# Editing a minibinder against an Enterobacterales flavodoxin reductase

Target, from flavodoxin reductase (ferredoxin-NADPH reductase) family 1: MSDYQMFEAVVRDVEQITPLVKRFTLVSPTGAPLPAFSGGSHIIVQMQDGEQRYSNAYSLMSSPLDTTSWQIAVRLESPSKGGSRFMHQRVRPGDTLTVSTPNNLFAIEPQARKHLLIAGGIGITPFLSHIPELEQRQADWQLHYCFHDADSNAFVDTLRAAPWRDRGQCSCISARQPSRPTAPVRRPRARNPRVYLRPSGA

Starting minibinder, 73 residues: SLKDLKNLIKTSKTSDEDEQEKILKIVDELIEKYGGKRGFALYVSYSVDDDDDDDDGVLPKIKVYLDDDDEEE

Co-folded model of the target and the binder:
């Protein structure tokens, strides 16, 4: 278990990206850069609601190349032990959150010649910080993204908007079957791994 | 090891068994394609309950690196 130093960050934005997932943008209260991190890092968010206390780890999903803000995504659990519910119901832009310095337990292997990234659902978030680092290194990577269509995952839109969207090899598939689809999915796969992603919805 | 990776995924606590099945299929396909090659890193990260994200600082994230030194020194 790593030791963490705690500090206060300001919530700049809260975005509902699916019915179950919110994305939070954090900035320094002073306008200074946030602590640097590497792809695969997470932070601890400590929460207090009256006498109830919660402590959850969330992957940093923003680019490590941009220290002006951090982004995390929180899925509302059902049932929630409290932390995800607090983040969804109580946290608003302008609020402060007590957060840790970053800790990286999921770092890139820098000597690897090829990086195979396999994501399920919200588990894509550390890869969203890996890929900018891999791109800066001009590394060879593939992303295989499996998501639950009942939750509608707007990270397909995030992938589509990324500056690296035409690099690497990305595939997206719906995990649920025979569940109800939330939206039509178009998922072209080119044999060239650098062609691009095709979003499924959101 | 690659065997340990698949066992860890199969026995991990997950919120979505359909997702787990698809992830295992993808892992199988990648192992078949790249498993005899060196210099590859495989990273797996998927959804879990809030409890599994707490005090360990460990999301269910698995990394396997097929290092040249590990297989033939």
């Amino acid at each position: 278990m790593s030791d963490y130093q705690m500090f206060e960050a300001v919530v700049r934005d809260v975005e509902q990206i699916t019915p179950l997932v919110k994305r939070f943008t954090l900035v320094s209260p002073t306008g200074a850069p946030l602590p640097a991190f590497s792809g695969g890092s997470h932070i601890i968010v400590q929460m207090q609601d009256g006498e109830q206390r919660y402590s959850n780890a969330y992957s940093l999903m923003s680019s490590p190349l941009d220290t002006t803000s951090w982004q995390i995504a929180v899925r509302l659990e059902s049932p929630s032990k409290g932390g995800s519910r607090f983040m969804h119901q109580r946290v608003r832009p302008g609020d402060t959150l007590t957060v840790s310095t970053p800790n990286n337990l999921f770092a890139i292997e820098p000597q690897a010649r090829k990086h195979l990234l396999i994501a399920g659902g919200i588990g894509i978030t550390p890869f969203l910080s890996h890929i900018p680092e891999l791109e800066q290194r001009q590394a060879d990577w593939q992303l295989h993204y499996c998501f639950h269509d009942a939750d509608s995952n707007a990270f397909v839109d995030t992938l589509r908007a990324a500056p690296w969207r035409d690099r690497g090899q990305c595939s997206c598939i719906s995990a649920r079957q025979p569940s109800r689809p939330t939206a039509p999915v178009r998922r072209p796969r080119a044999r060239n791994p650098r062609v691009y992603l095709r979003p499924s919805g959101a | 090891s690659l065997k340990d990776l698949k066992n860890l995924i199969k026995t991990s606590k997950t919120s979505d068994e359909d997702e787990q099945e698809k992830i295992l299929k993808i892992v199988d396909e990648l192992i078949e394609k790249y498993g005899g090659k060196r210099g590859f890193a495989l990273y797996v990260s998927y959804s879990v309950d809030d409890d599994d994200d707490d005090d360990d600082g460990v999301l269910p994230k698995i990394k396997v690196y097929l290092d040249d030194d590990d297989e033939e020194e």

The site centers on the target strand running from K114 to G120. Binder strand 1 pairs with it through backbone hydrogen bonds. On one face of this shared sheet, binder helix 2 covers target L116, I118 and H144. On the other, binder Y43 and S45 meet target F106 and F127, while strand 2 reaches the target loop around E109.

All structures here are computed, so every effect on binding is a prediction rather than a measurement. Each mutant is built from and compared with the template, the best design so far.

## 1. S15A, K22Y, I23R, D51E

Binder K22 rests on target A175 and I23 on target I118, while S15 and D51 graze target R75 and K81, respectively. Introducing these edits is predicted to lower binding, so the template stays. Y22 keeps its partner, but R23 leaves I118, and the shifted binder loses its hold on target H148 through D16. A charge at position 23 probably suits this nonpolar surface poorly.

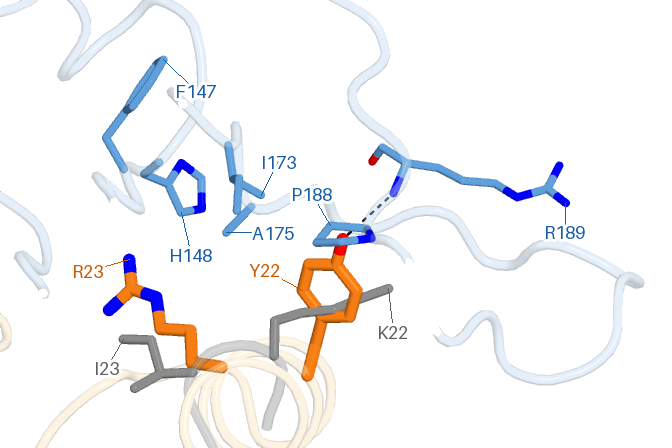
K22Y and I23R near target H148, I173 and A175, overlaid in the mutant's pose, with old side chains gray, new ones orange and target residues blue. Only one of the repeated predictions is pictured each time, with dashes for its possible hydrogen bonds; some don't hold up in repeat predictions, and the text doesn't count them.

## 2. D18E, I23R, R38G, D56G

Binder I23 touches target I118, and the R38 backbone bonds to target R113. D18 grazes target A175 and R176, and D56 has no steady partner. In the modeled complex, this mutant binds far less favorably than the template. G56 gains a backbone bond to target A57, but the other edited positions disengage. Losing the nonpolar I23 is again a plausible contributor.

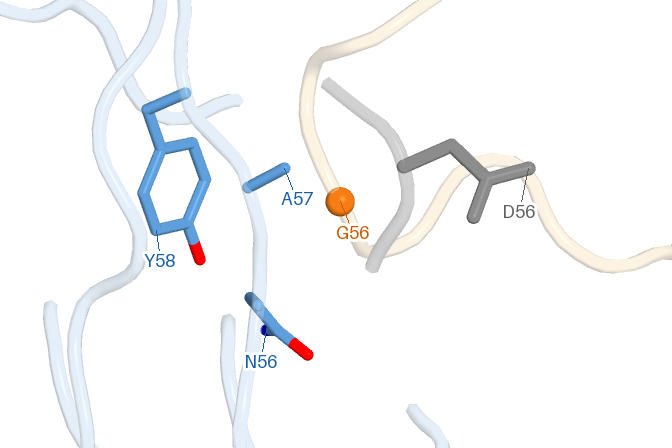
D56G near target N56, A57 and Y58, overlaid in the mutant's pose.

## 3. D16A, Y43F, V58R

Binder D16 hydrogen-bonds to target H148, and V58 has no stable contact. Y43 fills a pocket lined by target F106, L117, F127 and H130, and bonds to target E109 and H115. Swapping in these edits is expected to give a weaker binder. F43 stays in the pocket, but the pose changes, its hydrogen bonds disappear and A16 is detached. The lost H148 anchor may contribute, though no edit is isolated.

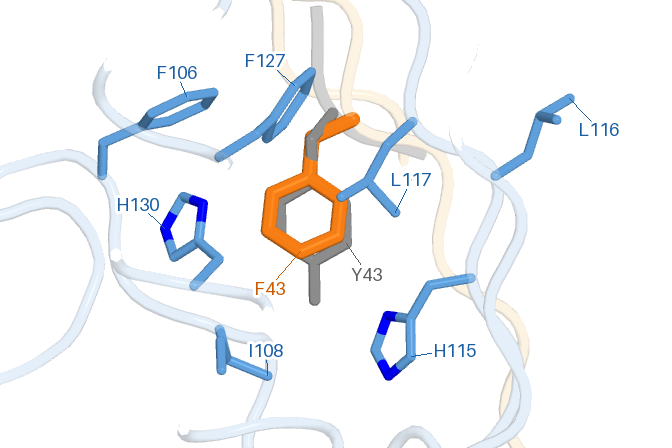
Y43F among target F106, H115, L117, F127 and H130.

## 4. I23K, L30Q, F40Y, S47D

Binder I23, L30 and F40 together cover target K114, L116, I118 and H144, while S47 bonds to target G120 and I122. These edits are predicted to lower binding sharply. D47 gains a salt bridge to target R75, but Y40 moves toward target R113, and K23 and Q30 lose contact. The new ion pair apparently cannot make up for a more polar helix face.

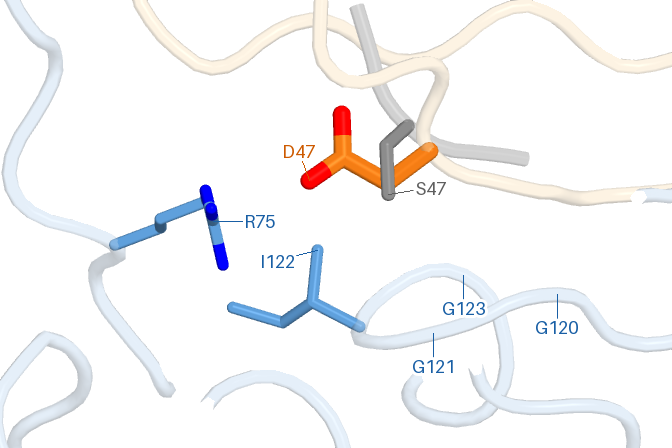
S47D beside target R75, G120 and I122.

## 5. E19Q, Y46E, K61V

Binder E19 and Y46 lie against target G120, and K61 against target F106 and P126. The modeled mutant binds less favorably than the template. In a different pose, Q19 is free, V61 meets target E109, and E46 pairs with target R113 and K114 at the opposite end of the strand. A salt bridge from E46 to R113 may encourage this displacement.

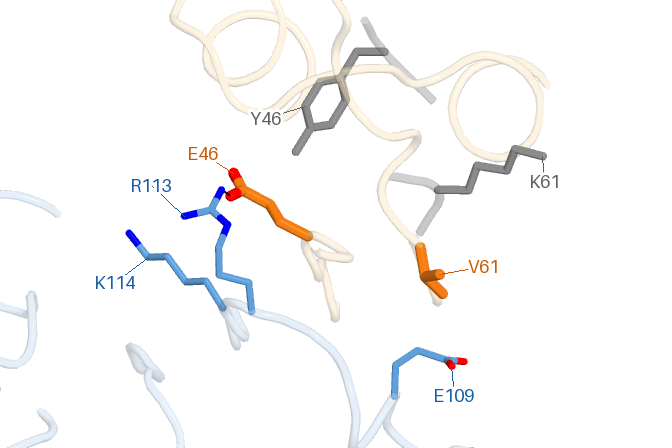
Y46E and K61V near target E109, R113 and K114, overlaid in the mutant's pose.

## 6. Y34H, G39L, L42N, Y46H

These binder residues line the target strand: G39 at R113 and K114, Y34 at K114 and L116, L42 at L116 and I118, and Y46 at G120. Swapping in the edits is expected to leave a much weaker binder. No reliable pose emerges, so the new contacts are unknown. One possible cause is the polar N42 facing a hydrophobic patch.

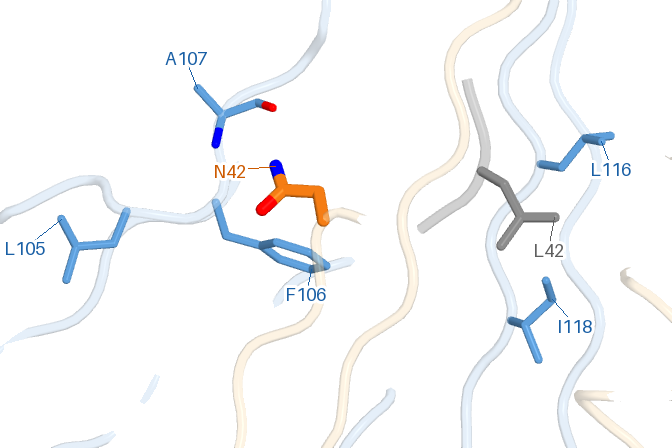
L42N near target L116 and I118, with the mutant laid onto the template's pose.

## 7. K22F, A41F, V48H

Binder A41 touches target E109 and pairs with target K114 and L116. K22 meets target A175, and the V48 backbone bonds to target R75. Introducing these edits greatly lowers predicted binding. The binder docks differently, with F22 detached, H48 on target R113 and F41 beside target F106 and F127. Phenylalanine may be too large for the space that A41 occupies.

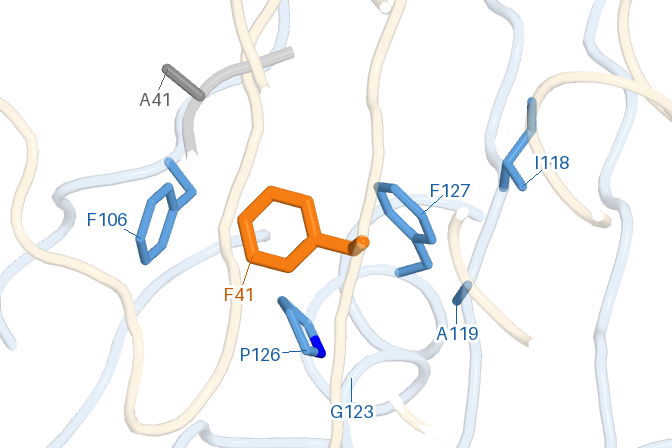
A41F near target F106, P126 and F127, overlaid in the mutant's pose.

## 8. K25E, F40I, Y46F

Binder F40 contacts target K114 and L116, Y46 contacts target G120, and K25 has no steady partner. In the computed complex, this mutant binds more favorably and becomes the template. I40 keeps both partners, F46 only skims target G120 and G123, and E25 remains free. Binder E19 now reaches target I173. Isoleucine's preference for strands may help, but the contacts do not clearly explain the gain.

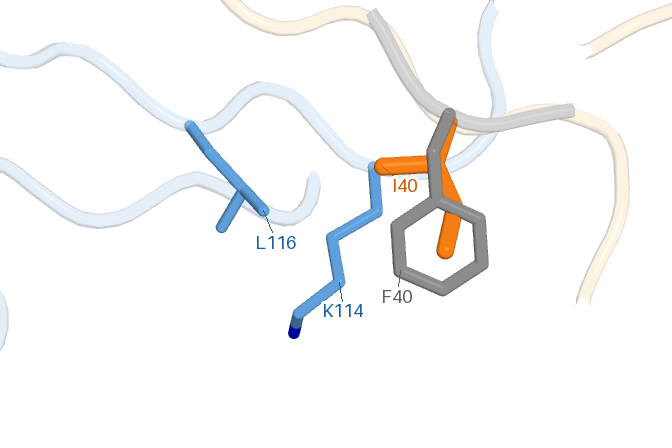
F40I against target K114 and L116.

## 9. G39T, L42F, K63W

Binder G39 pairs with target R113 and K114, L42 touches target L116, and K63 bonds to target A107 and E109. Swapping in these edits is predicted to give an about equally good binder, and they are not kept. T39 preserves the pairing and adds packing against R113, while F42 stays on L116. W63 gives up lysine's hydrogen bond and salt bridge, so gains and losses may cancel.

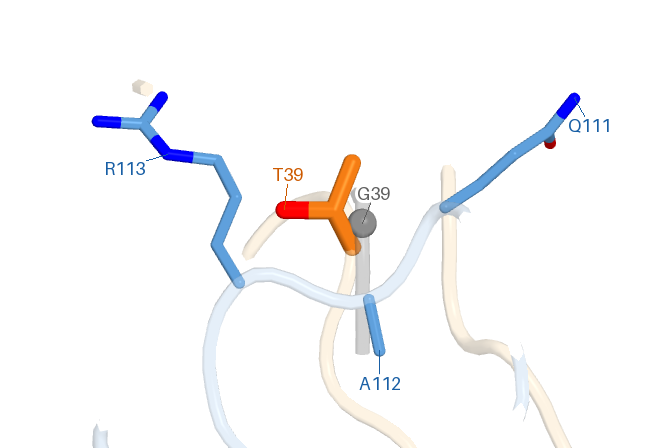
G39T beside target Q111, A112 and R113.

## 10. L30M, V44M, D55N, K61F

Binder L30 spans target L116, I118 and H144, and V44 also touches I118. K61 meets target F106 and P126, and D55 brushes the region around target N56. Introducing these edits is expected to lower binding. M44 holds I118, N55 remains marginal and F61 gains partners including target L105 and Y196, but M30 retains only L116. Poorer seating of helix 2 may outweigh the additions.

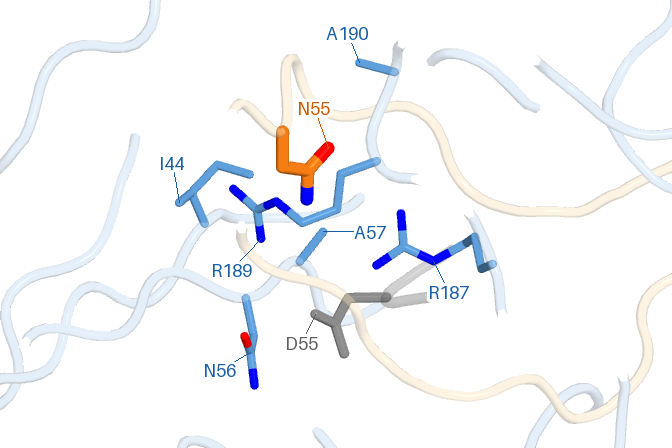
D55N near target I44, N56 and A57, overlaid in the mutant's pose.

## 11. I26Y, Y43V, F46S, D52H

Binder I26 covers target I118 and H144, and Y43 fills the aromatic pocket. F46 skims target G120, and D52 touches target K81. In the model, this mutant binds less favorably than the template. Y26 extends to target C146 and I173, while S46 and H52 make only glancing contact. V43 keeps the strand pairing but loses target I108, E109, H115 and H130, suggesting that valine underfills the pocket.

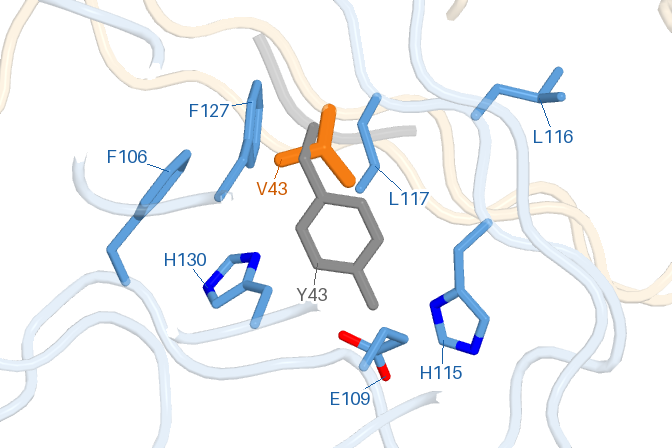
Y43V among target F106, L117, F127 and H130.

## 12. I40Y, D55V, K61N

Binder I40 sits on target K114 and L116, K61 sits on target F106 and P126, and D55 lies loosely near target N56. These swaps leave predicted binding about the same, and the template stands. Y40 trades L116 for target R113, N61 keeps F106, and V55 grazes target I44. These positions seem to allow some variety.

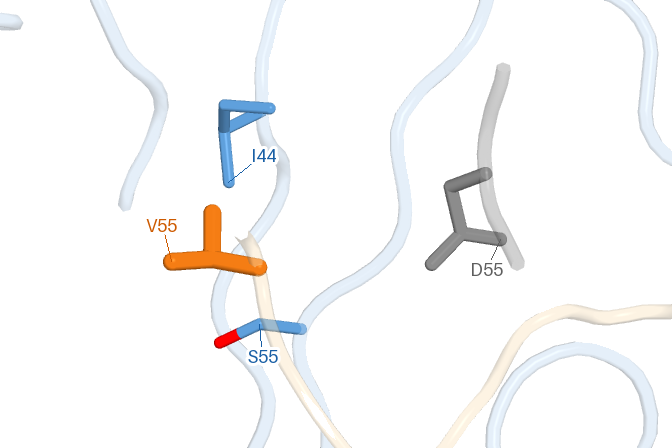
D55V near target I44 and S55, overlaid in the mutant's pose.

## 13. K22Q, V44G, G57W

Binder K22 lies on target C146 and I173, V44 lies on target I118, and G57 brushes target A57. Introducing these edits is predicted to lower binding. W57 finds target Y4 and I44, but Q22 and G44 make little contact, and binder D16 releases target H148. Glycine, flexible and lacking a side chain, probably loosens strand 1.

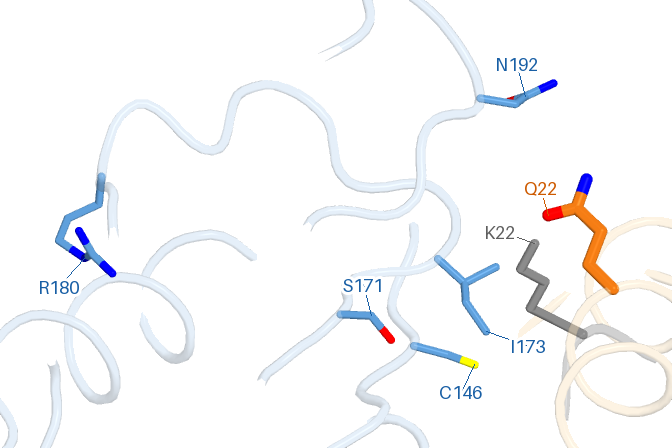
K22Q near target C146, I173 and N192.

## 14. I26V, A41V, L42F, Y43M

Binder I26 touches target I118 and H144, A41 target E109, and L42 target L116, while Y43 occupies the pocket. In the modeled complex, this mutant binds more favorably and becomes the template. V26 and F42 keep their partners, and V41 adds target A112 and H115. M43 still reaches target F106, L117, F127 and H130, so tyrosine's side-chain hydrogen bonds appear dispensable here. Fuller packing at 41 beside a flexible methionine may explain the gain, though neither edit is tested alone.

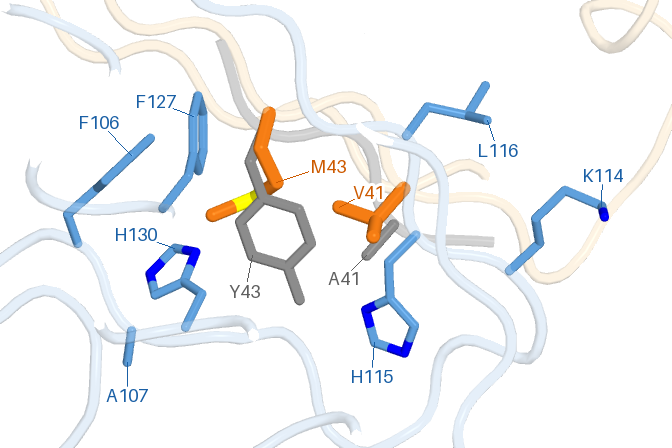
Y43M and A41V near target F106, H115, F127 and H130.

## 15. D18E, R38T, S45A

Binder D18 touches target A175, and the R38 backbone bonds to target R113. S45 nestles against target F106, G123 and F127. Swapping in these edits is expected to give a comparable binder, so the template stays. E18 moves to target H148, and T38 keeps the backbone bond. A45 preserves packing and pairing without serine's hydrogen bond to G123, which therefore seems to matter little.

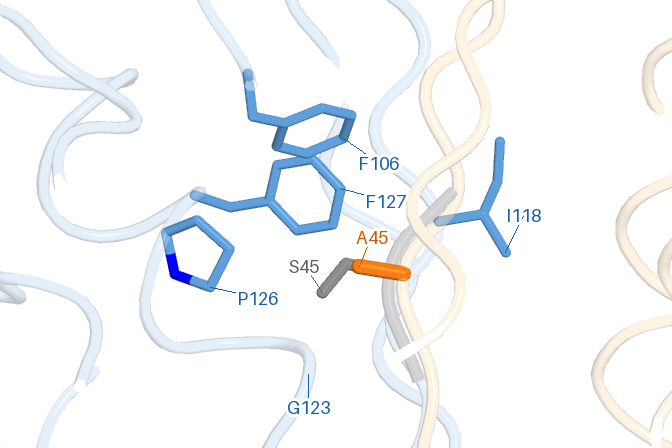
S45A beside target F106, G123 and F127.

## 16. D16P, L30N, F42M, Y65L

Binder D16 bonds to target H148, L30 covers target I118 and H144, and F42 touches target L116. Y65 lies along target E109, Q111 and A112. These edits are predicted to lower binding severely. In a different pose, P16 and N30 are detached, M42 moves to target I118 and L65 to target F106. Losing anchors near both ends of helix 2 is a likely cause.

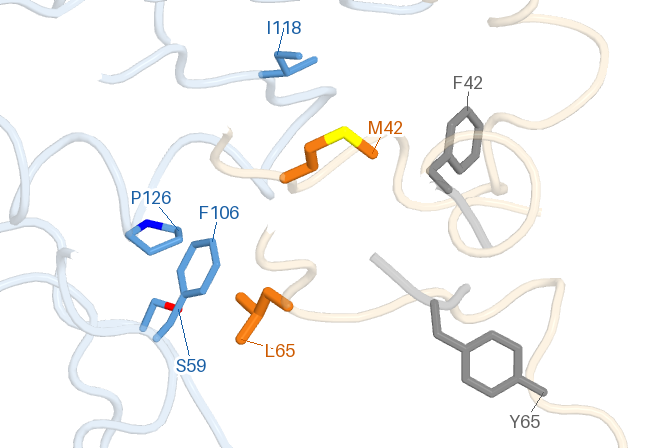
Y65L and F42M near target F106 and I118, overlaid in the mutant's pose.

## 17. V27W, I40E, M43V

Binder V27 grazes target I118, I40 covers target K114 and L116, and M43 fills the pocket. The computed mutant binds far less favorably than the template. W27 settles on I118 and E40 on target R113, while the strand slips by two residues, placing V43 where binder V41 was. A short side chain at 43 and a charge at 40 may both undermine the original alignment.

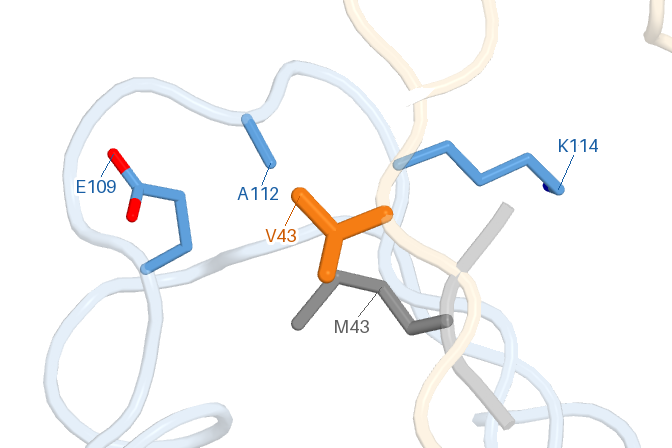
M43V near target E109, A112 and K114, overlaid in the mutant's pose.

## 18. K22L, R38T, S45A

Binder K22 contacts target C146, I173 and A175, R38 bonds to target R113, and S45 sits by target F106, G123 and F127. These swaps are predicted to leave an about equally good binder and are not carried forward. L22 keeps those partners and adds target S174, while T38 and A45 behave as in mutant 15. Lysine at 22 probably contributes through its hydrocarbon stem, which leucine can mimic.

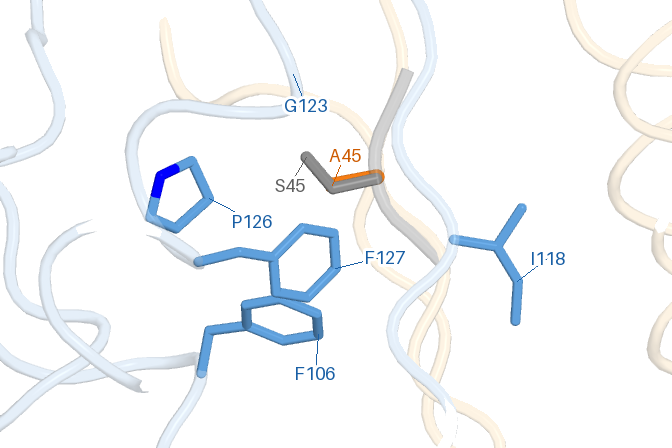
S45A near target F106, G123, P126 and F127.

## What the target wants from a binder

The best predicted design is mutant 14, which carries K25E, F40I and Y46F along with I26V, A41V, L42F and Y43M.

Final sequence: SLKDLKNLIKTSKTSDEDEQEKILEVVDELIEKYGGKRGIVFMVSFSVDDDDDDDDGVLPKIKVYLDDDDEEE

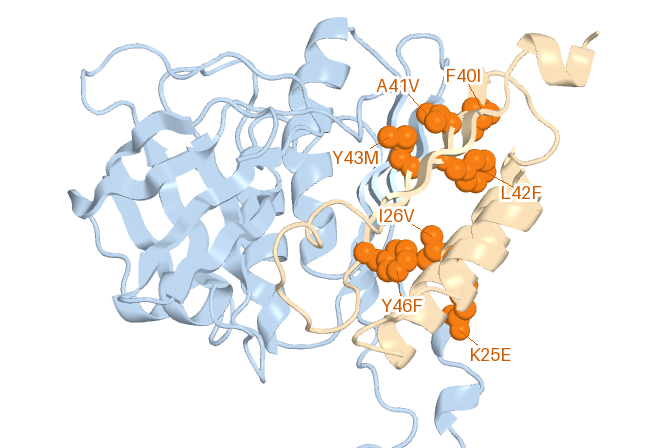
The final complex, with the target pale blue, the binder pale orange and side chains that differ from the start as orange spheres.

The predictions favor a binder strand, from G39 to S45, that stays in register with target R113 to G120. Because edits come in groups, individual preferences are inferences. On the pocket face, the favored binder residues are a compact one such as valine at 41, a long hydrophobic one such as methionine at 43, and serine or alanine at 45.

On the other face, the models favor nonpolar side chains at binder 40, 42 and 44 and at helix positions 23, 26 and 30, covering the patch around target L116 and I118. Binder D16 adds a polar anchor at target H148. Binder position 38 bonds through its backbone and accepts arginine or threonine.

The predictions disfavor polar or charged residues at binder 23 and 30, removal of D16, a bulky ring at 41, valine at 43, glycine at 44, and glutamate at 40 or 46. New contacts at the periphery do not appear to compensate for a disturbed strand or a poorly seated helix.